# Side-chain substitutions in a minibinder against a fibronectin type-III domain-containing protein

The starting design is a 64-residue, three-helix minibinder directed at a fibronectin type-III domain-containing protein from Flavobacteriaceae. All structures and binding effects described here come from prediction, not laboratory measurement.

Target sequence: MKKISLLIIIVFCFNCSSNEDNEPKIGLPTLKTNSITNILSTSAESGGNISDNGGTEIISKGICWNKNTNPTINDDINIYSGENEEYKMEISNIESNTKYYVRAFATNSIGTSYGNELNFKTLKPITNEVILFKFTPDTGNNTSRLEYKIKFNNTNSINVNGFFKITLNIDGLINSHIANSNSQCYEIDADSSCILTFDEQSPLYLGKVNSIELVSVNYYLNN

Starting binder: MTKKNLKSWFESLPNNVIEHLGDEELAEEFYEEFAALDDEEEMEAALDRLEEVFIKKMREKDRQ

A model of the two together, with the target as the first chain:
């Protein structure tokens, strides 16, 4: 009688006690590192996707990167200031033709977690060579003529796309023209070149131009 | 570089904003930011920074 009653009481007391399985479990965040996209010569994009905050508020989140494996928040970092648990961020101010390692991070009151490590290599810049630049103020046919040929070189092992910029000095006034996705040399094949050609005449009655000089040529990678 | 050259070079940037982005509000913001400057070094820095903003917008539009 006494032993059976004690066992019944113990069983009921265990069933009435607080249960650790009912308490919130607090741990480190769970997240993944987003694919590396928009790889340029001095920048790229990555991000993070937080699937579990660990049972407490995320205090800080972002991405970190380094030339060596296992980047931490003590390496190069970009902190996401938005509220989204999936976020996109720029990796900036990085060296061209250089390998980098990337991890997303998230910090709660318990500590910092990192996503899976990814890596990428920045592109080599597009170089150029001016093959021809010639302005003819008066062709003899009541026109002026501007002609140029500029070679853009892609020494990367992948196809690239981007926007050229041509900067001119027209009678002491500087103007830039920036290409778009419909322009020549928007896409340049791997290990290849593209020649930008321009040959246009303008009627003299629209305004006399005495001098056109080439100031600069640029190519902005878009990826 | 002279203030005249910097002003002429700058003016091509809002024109490119309108032509490529169709964003008259952004072009006006560029004019306002640059028009407040009279120091050549500040004007050069602003030109570089505003061009970077434009190029980022071009990339965003191209990517959809």
């Amino acid at each position: 009688m006494k032993k059976i009653s004690l066992l019944i009481i113990i069983v009921f007391c265990f069933n009435c006690s607080s249960n650790e399985d009912n308490e919130p479990k607090i741990g480190l965040p769970t997240l993944k590192t987003n694919s590396i996209t928009n790889i340029l010569s001095t920048s790229a994009e990555s991000g993070g996707n937080i699937s579990d905050n660990g049972g407490t508020e995320i205090i800080s989140k972002g991405i970190c990167w380094n030339k060596n494996t296992n980047p931490t928040i003590n390496d190069d970092i970009n902190i996401y200031s938005g509220e989204n648990e999936e976020y996109k961020m720029e990796i900036s101010n990085i060296e061209s033709n250089t390998k980098y390692y990337v991890r997303a991070f998230a910090t709660n009151s318990i500590g910092t977690s990192y996503g899976n490590e990814l890596n990428f290599k920045t592109l080599k810049p597009i170089t150029n060579e001016v093959i021809l630049f010639k302005f003819t103020p008066d062709t003899g046919n009541n026109t002026s003529r501007l002609e140029y040929k500029i070679k853009f070189n892609n020494t990367n092992s992948i196809n690239v796309n981007g926007f050229f910029k041509i900067t001119l000095n027209i009678d002491g006034l500087i103007n830039s023209h920036i290409a778009n996705s419909n322009s020549q040399c928007y896409e340049i094949d791997a290990d290849s070149s593209c020649i930008l050609t321009f040959d246009e005449q303008s009627p003299l009655y629209l305004g006399k131009v005495n001098s056109i000089e080439l100031v600069s040529v640029n190519y902005y990678l878009n990826n | 570089m002279t203030k005249k050259n910097l002003k002429s070079w700058f003016e091509s940037l809002p024109n490119n904003v309108i032509e490529h982005l169709g964003d008259e509000e952004l072009a006006e913001e560029f004019y306002e930011e640059f028009a407040a400057l009279d120091d050549e070094e500040e004007m050069e820095a602003a030109l570089d920074r505003l061009e970077e903003v434009f190029i980022k917008k071009m990339r965003e539009k191209d990517r959809q």

Binder helix 1 runs along the target strand from L173 to I178, hydrogen-bonding to its backbone. Helix 3 lies across target F163, K165, I178 and Y220 and reaches the loop residues N38, L40, Y186 and N222. Each step mutates the template, meaning the best binder so far, and is compared with it.

1. With M58R, association with the target is predicted to deteriorate sharply. In helix 3, methionine rests against target F163 and N180, whereas the arginine variant cannot be placed reliably. A charge is probably ill suited to this partly aromatic surface.

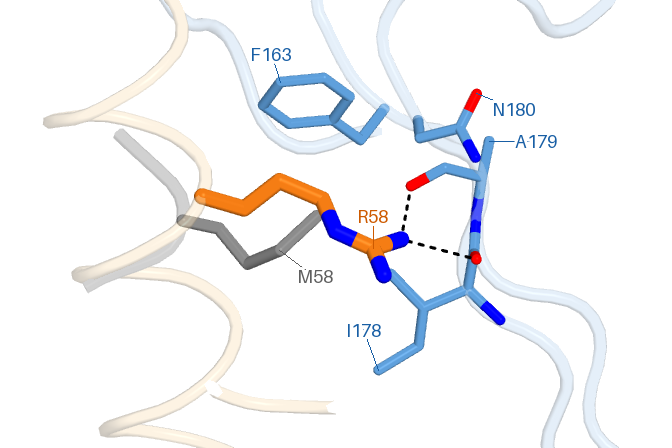
M58R near target F163 and N180, with the old side chain gray, the new one orange and target residues blue. Here and below, any dashes link polar atoms that lie close in one sampled model; the text goes by what most predictions agree on, which may be fewer bonds.

2. R59K likely makes the binder much looser. The helix 3 arginine lies against target L40 and N222 and hydrogen-bonds to the L221 backbone. Lysine keeps the charge but yields no dependable binding mode, suggesting that arginine's reach or flat guanidinium group matters.

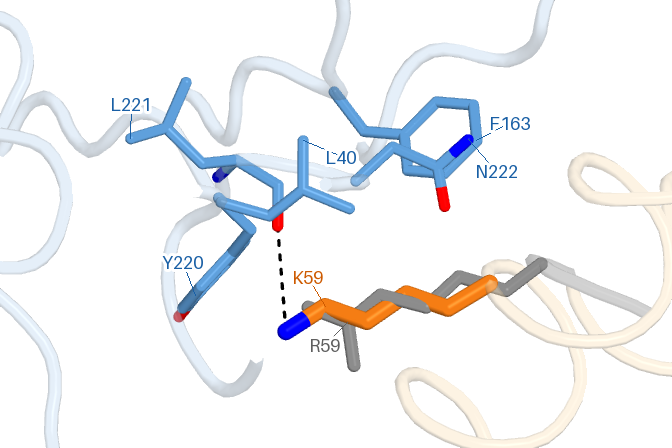
R59K near target L40, L221 and N222.

3. With W9E, predicted affinity increases, and the mutation is kept. The helix 1 tryptophan touches target T167 and I174, with hydrogen bonds to S176 and, between backbones, to I174. Glutamate retains only the packing against I174. Binder S8 gains packing against that residue, while S12 leaves target N175. These contacts do not explain the gain.

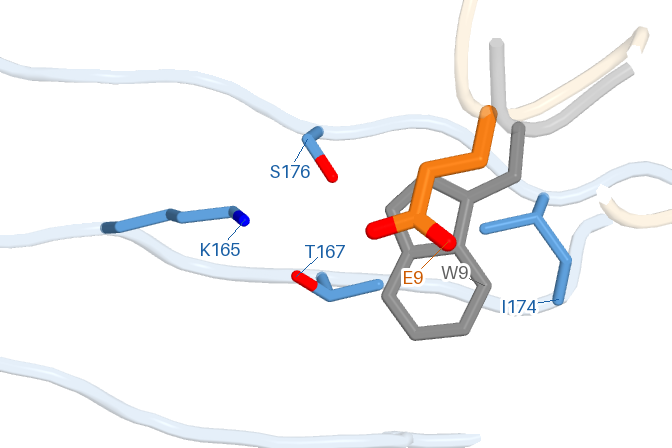
W9E near target T167, I174 and S176.

4. For H20L, the prediction is greatly weakened binding. This helix 1 histidine hydrogen-bonds to the target I178 backbone and touches N180. Leucine's side chain cannot form such a bond, which may be why the variant finds no reliable placement.

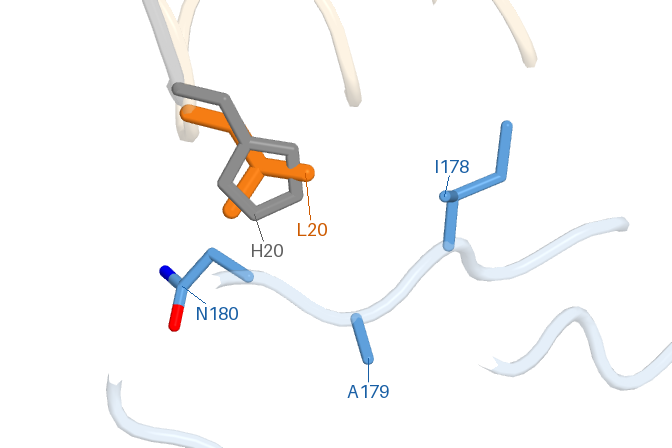
H20L near target I178, A179 and N180.

5. R63N, at the end of helix 3, is predicted to disfavor binding. Arginine lies against target N38 and hydrogen-bonds to it and to N222. Asparagine only grazes N222 and is probably too short to bridge these loops.

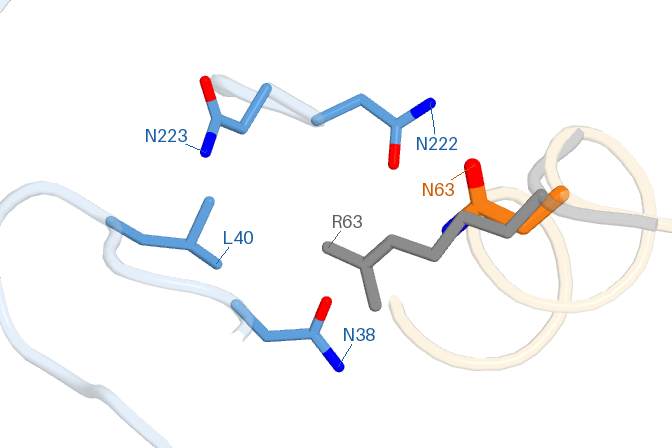
R63N near target N38 and N222.

6. Our model suggests that N5Q enhances recognition of the target, and it joins the template. Both helix 1 amides touch target I174. With glutamine, binder K4 meets target L173, binder E51 meets target I178, and the backbone hydrogen bond from binder E9 to I174 returns. The longer side chain may let the binder settle more closely.

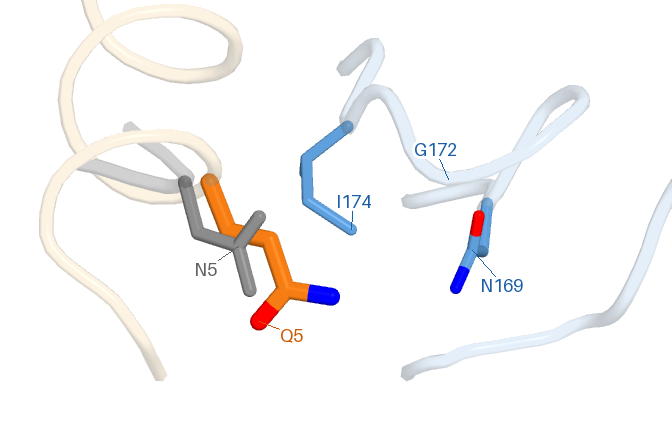
N5Q near target N169, G172 and I174.

7. With H20L on this newer template, predicted association deteriorates. Histidine here hydrogen-bonds to both the target I178 backbone and N180, while leucine holds no lasting contact. Binder E9 and S12 shift their contacts along the strand, and E51 leaves target I178. Again, the lost polar anchor is a plausible cause.

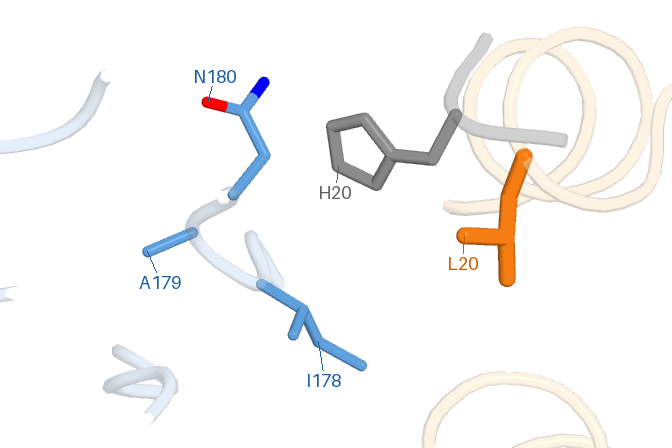
H20L beside target I178, A179 and N180.

8. H20L together with E41D likely makes the binder looser. Leucine now touches target N180 but lacks histidine's hydrogen bonds, and helix 3 position 41 has no stable target contact with either acid. Binder S12 and E51 lose their packing against target S176 and I178, respectively. The outcome resembles that of H20L alone.

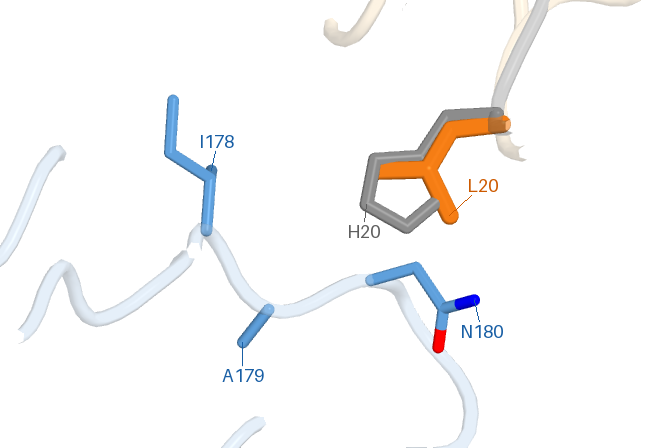
The H20L site of the double mutant, with target I178, A179 and N180.

9. With N15D and A27V, affinity will probably increase, and both are carried forward. Neither position, in helices 1 and 2 respectively, steadily touches the target before or after. However, binder N16 gains hydrogen bonds to the backbone of target S176 and I178 and packs against I178. The benefit appears indirect and cannot be assigned to either mutation.

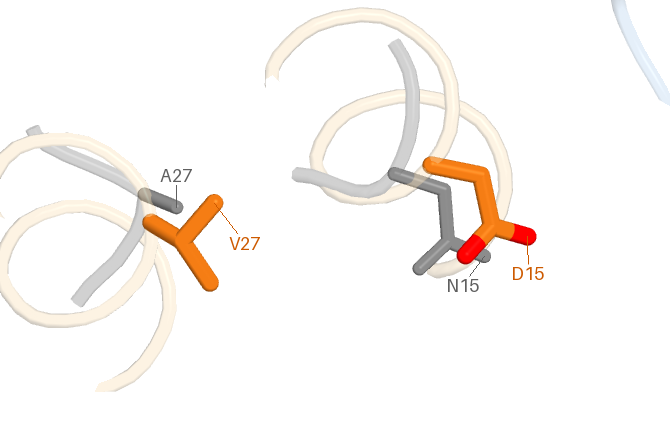
N15D and A27V, with no target residue close enough to be drawn.

10. For S8W with F54T, binding is predicted to weaken greatly. In helix 1, tryptophan keeps serine's contact with target L173 and the hydrogen bond to the I174 backbone, and adds packing against I174. In helix 3, threonine gives up phenylalanine's contact with target I178. Despite new contacts elsewhere, binder S12 loses its hold on target S176. Bulk at position 8, lost hydrophobic cover at 54, or both could be responsible.

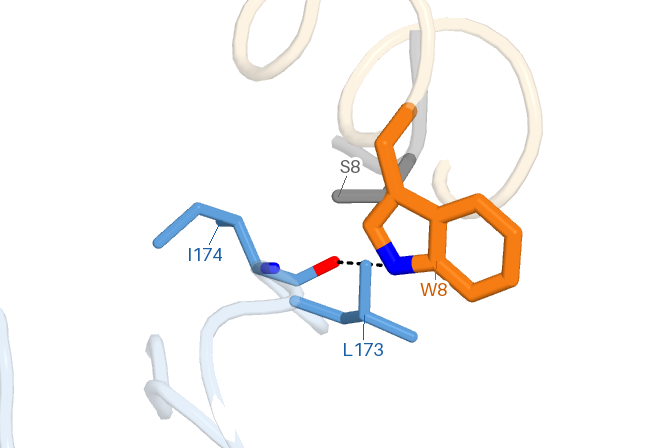
S8W near target L173 and I174.

11. R59L, within the binding region, is predicted to disfavor binding strongly. Leucine touches target F163 and N222, with a backbone hydrogen bond to the latter, but loses arginine's links to L40 and L221. The salt bridge from binder K56 to target E90 also disappears. Hydrophobic contact apparently cannot replace the long polar side chain.

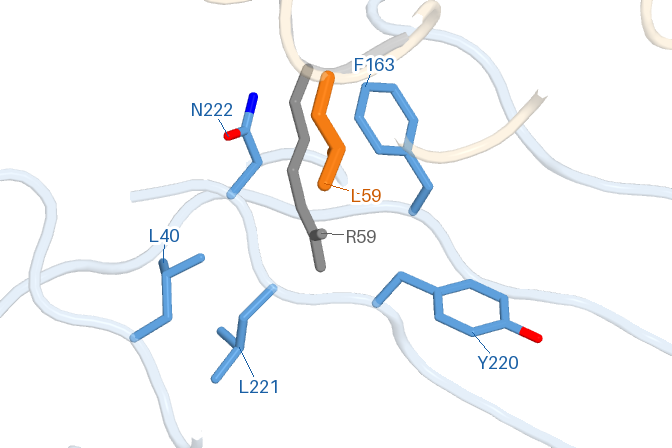
R59L near target L40, F163, L221 and N222.

12. Our model suggests that E51K severely hinders recognition. The helix 3 glutamate forms a salt bridge with target K165 and a hydrogen bond with Y220. The lysine variant has no trustworthy placement, plausibly because two positive charges would face each other.

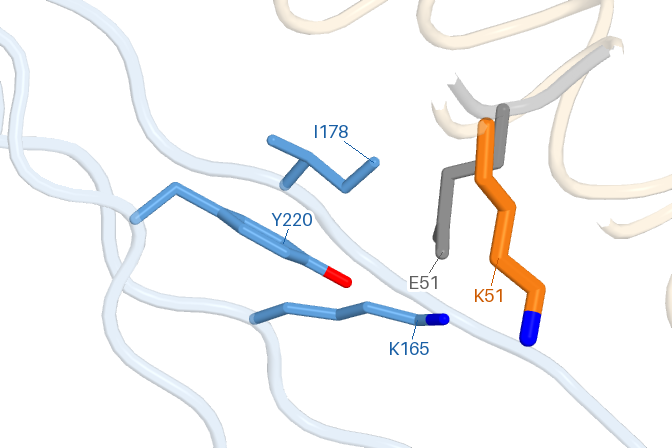
E51K laid onto the earlier design's pose, near target K165, I178 and Y220.

13. With R59E, predicted association deteriorates sharply, and the model cannot dock the variant reliably. Glutamate is shorter than arginine and cannot donate a hydrogen bond to the target L221 backbone. Since lysine also fares badly, charge reversal is unlikely to be the whole explanation.

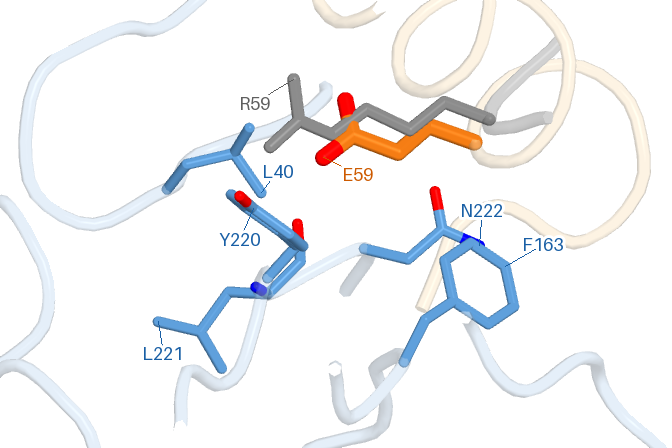
R59E laid onto the earlier design's pose, near target L40, L221 and N222.

14. R59H likely makes the binder far looser. Histidine touches and hydrogen-bonds to target N222 but misses L40 and L221, and binder K56 again loses its salt bridge to target E90. This position seems to need arginine's combination of length and hydrogen-bonding geometry.

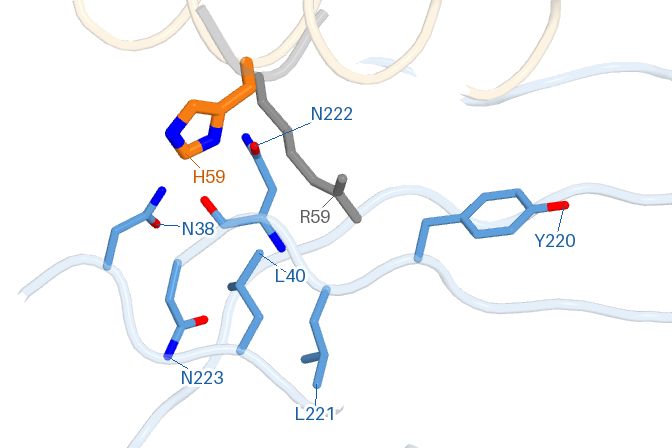
R59H near target L40, L221 and N222.

15. With S8F and I55F, affinity will probably fall steeply. At position 8, phenylalanine keeps contact with target L173 but loses the hydrogen bond to the I174 backbone. At 55 in helix 3, it adds target F163 to isoleucine's contacts with I178 and Y220. Binder K4 leaves target L173, and binder N16 loses its bond to the I178 backbone. Either ring may push the binder out of place.

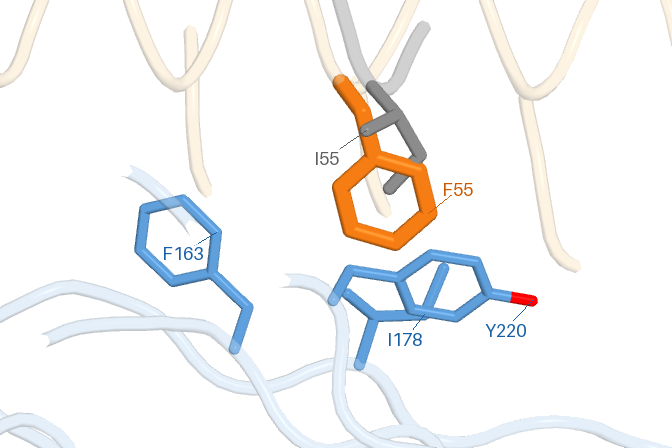
I55F near target F163, I178 and Y220.

16. For M58R with D62Y, the prediction is greatly weakened binding, with no dependable arrangement of the complex. The template's methionine touches target F163 and N180, while its helix 3 aspartate lies against F163 and Y186 and hydrogen-bonds to Y186 and N222. M58R alone was already very damaging, so the effect of tyrosine remains unknown.

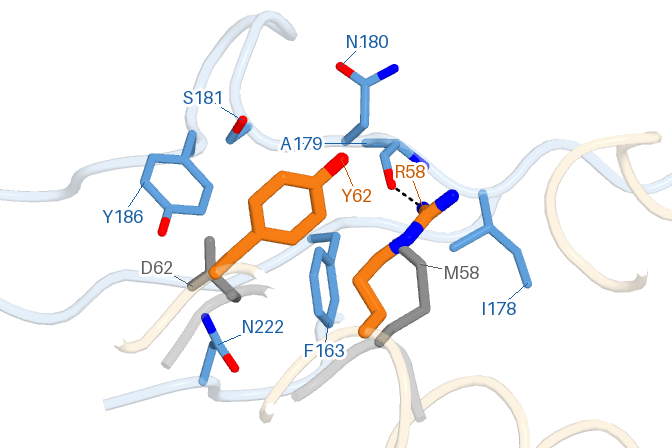
M58R and D62Y near target F163, N180, Y186 and N222.

17. P14L with F54M is predicted to favor binding, and both are kept. Position 14 makes no steady target contact with either residue, though removing proline may regularize helix 1. Methionine preserves phenylalanine's contact with target I178, which binder M58 now also reaches, and binder S12 regains target N175. A flexible side chain may fit better here, but the two contributions cannot be separated.

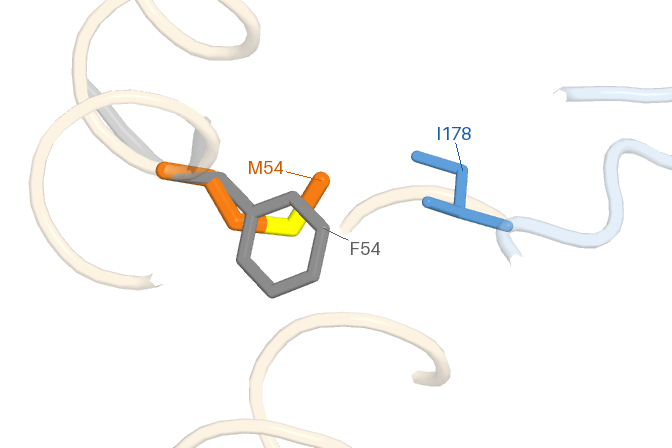
F54M beside target I178.

The best design overall carries N5Q, W9E, P14L, N15D, A27V and F54M. It is predicted to bind far better than the starting design, through a confidently modelled interface.

Final binder: MTKKQLKSEFESLLDNVIEHLGDEELVEEFYEEFAALDDEEEMEAALDRLEEVMIKKMREKDRQ

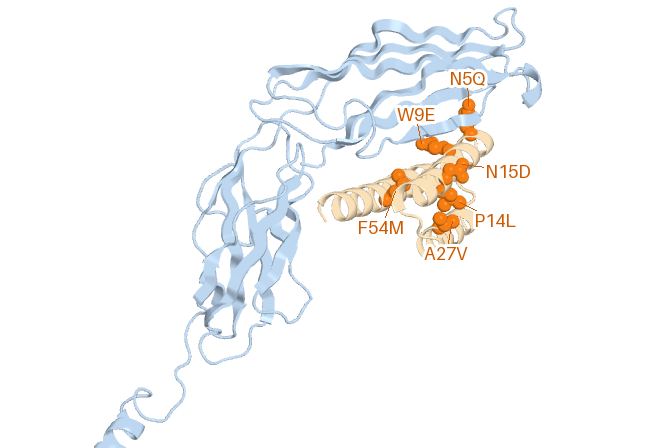
The final complex, with the target pale blue, the binder pale orange and side chains that differ from the start shown as orange spheres.

The predictions favor a binder whose first helix follows the target's L173–I178 strand with polar side chains. Binder Q5, S8, S12, N16 and H20 hydrogen-bond to the backbone from target G172 to I178, and glutamate is preferred to tryptophan at position 9. On helix 3, the favored design places flexible or aliphatic hydrophobes, M54, I55 and M58, over target I178, F163 and Y220. Around them, binder E51 pairs with target K165, D62 bonds to target Y186 and N222, and the long arginines R59 and R63 reach the target's L221–N222 backbone and its N38–L40 loop.

The predictions argue against leucine at binder position 20, positive charge at 51 or 58, asparagine at 63 and every tested replacement of R59. Aromatic residues at 8, threonine at 54 and phenylalanine at 55 also warrant caution, although they appear only in double mutants.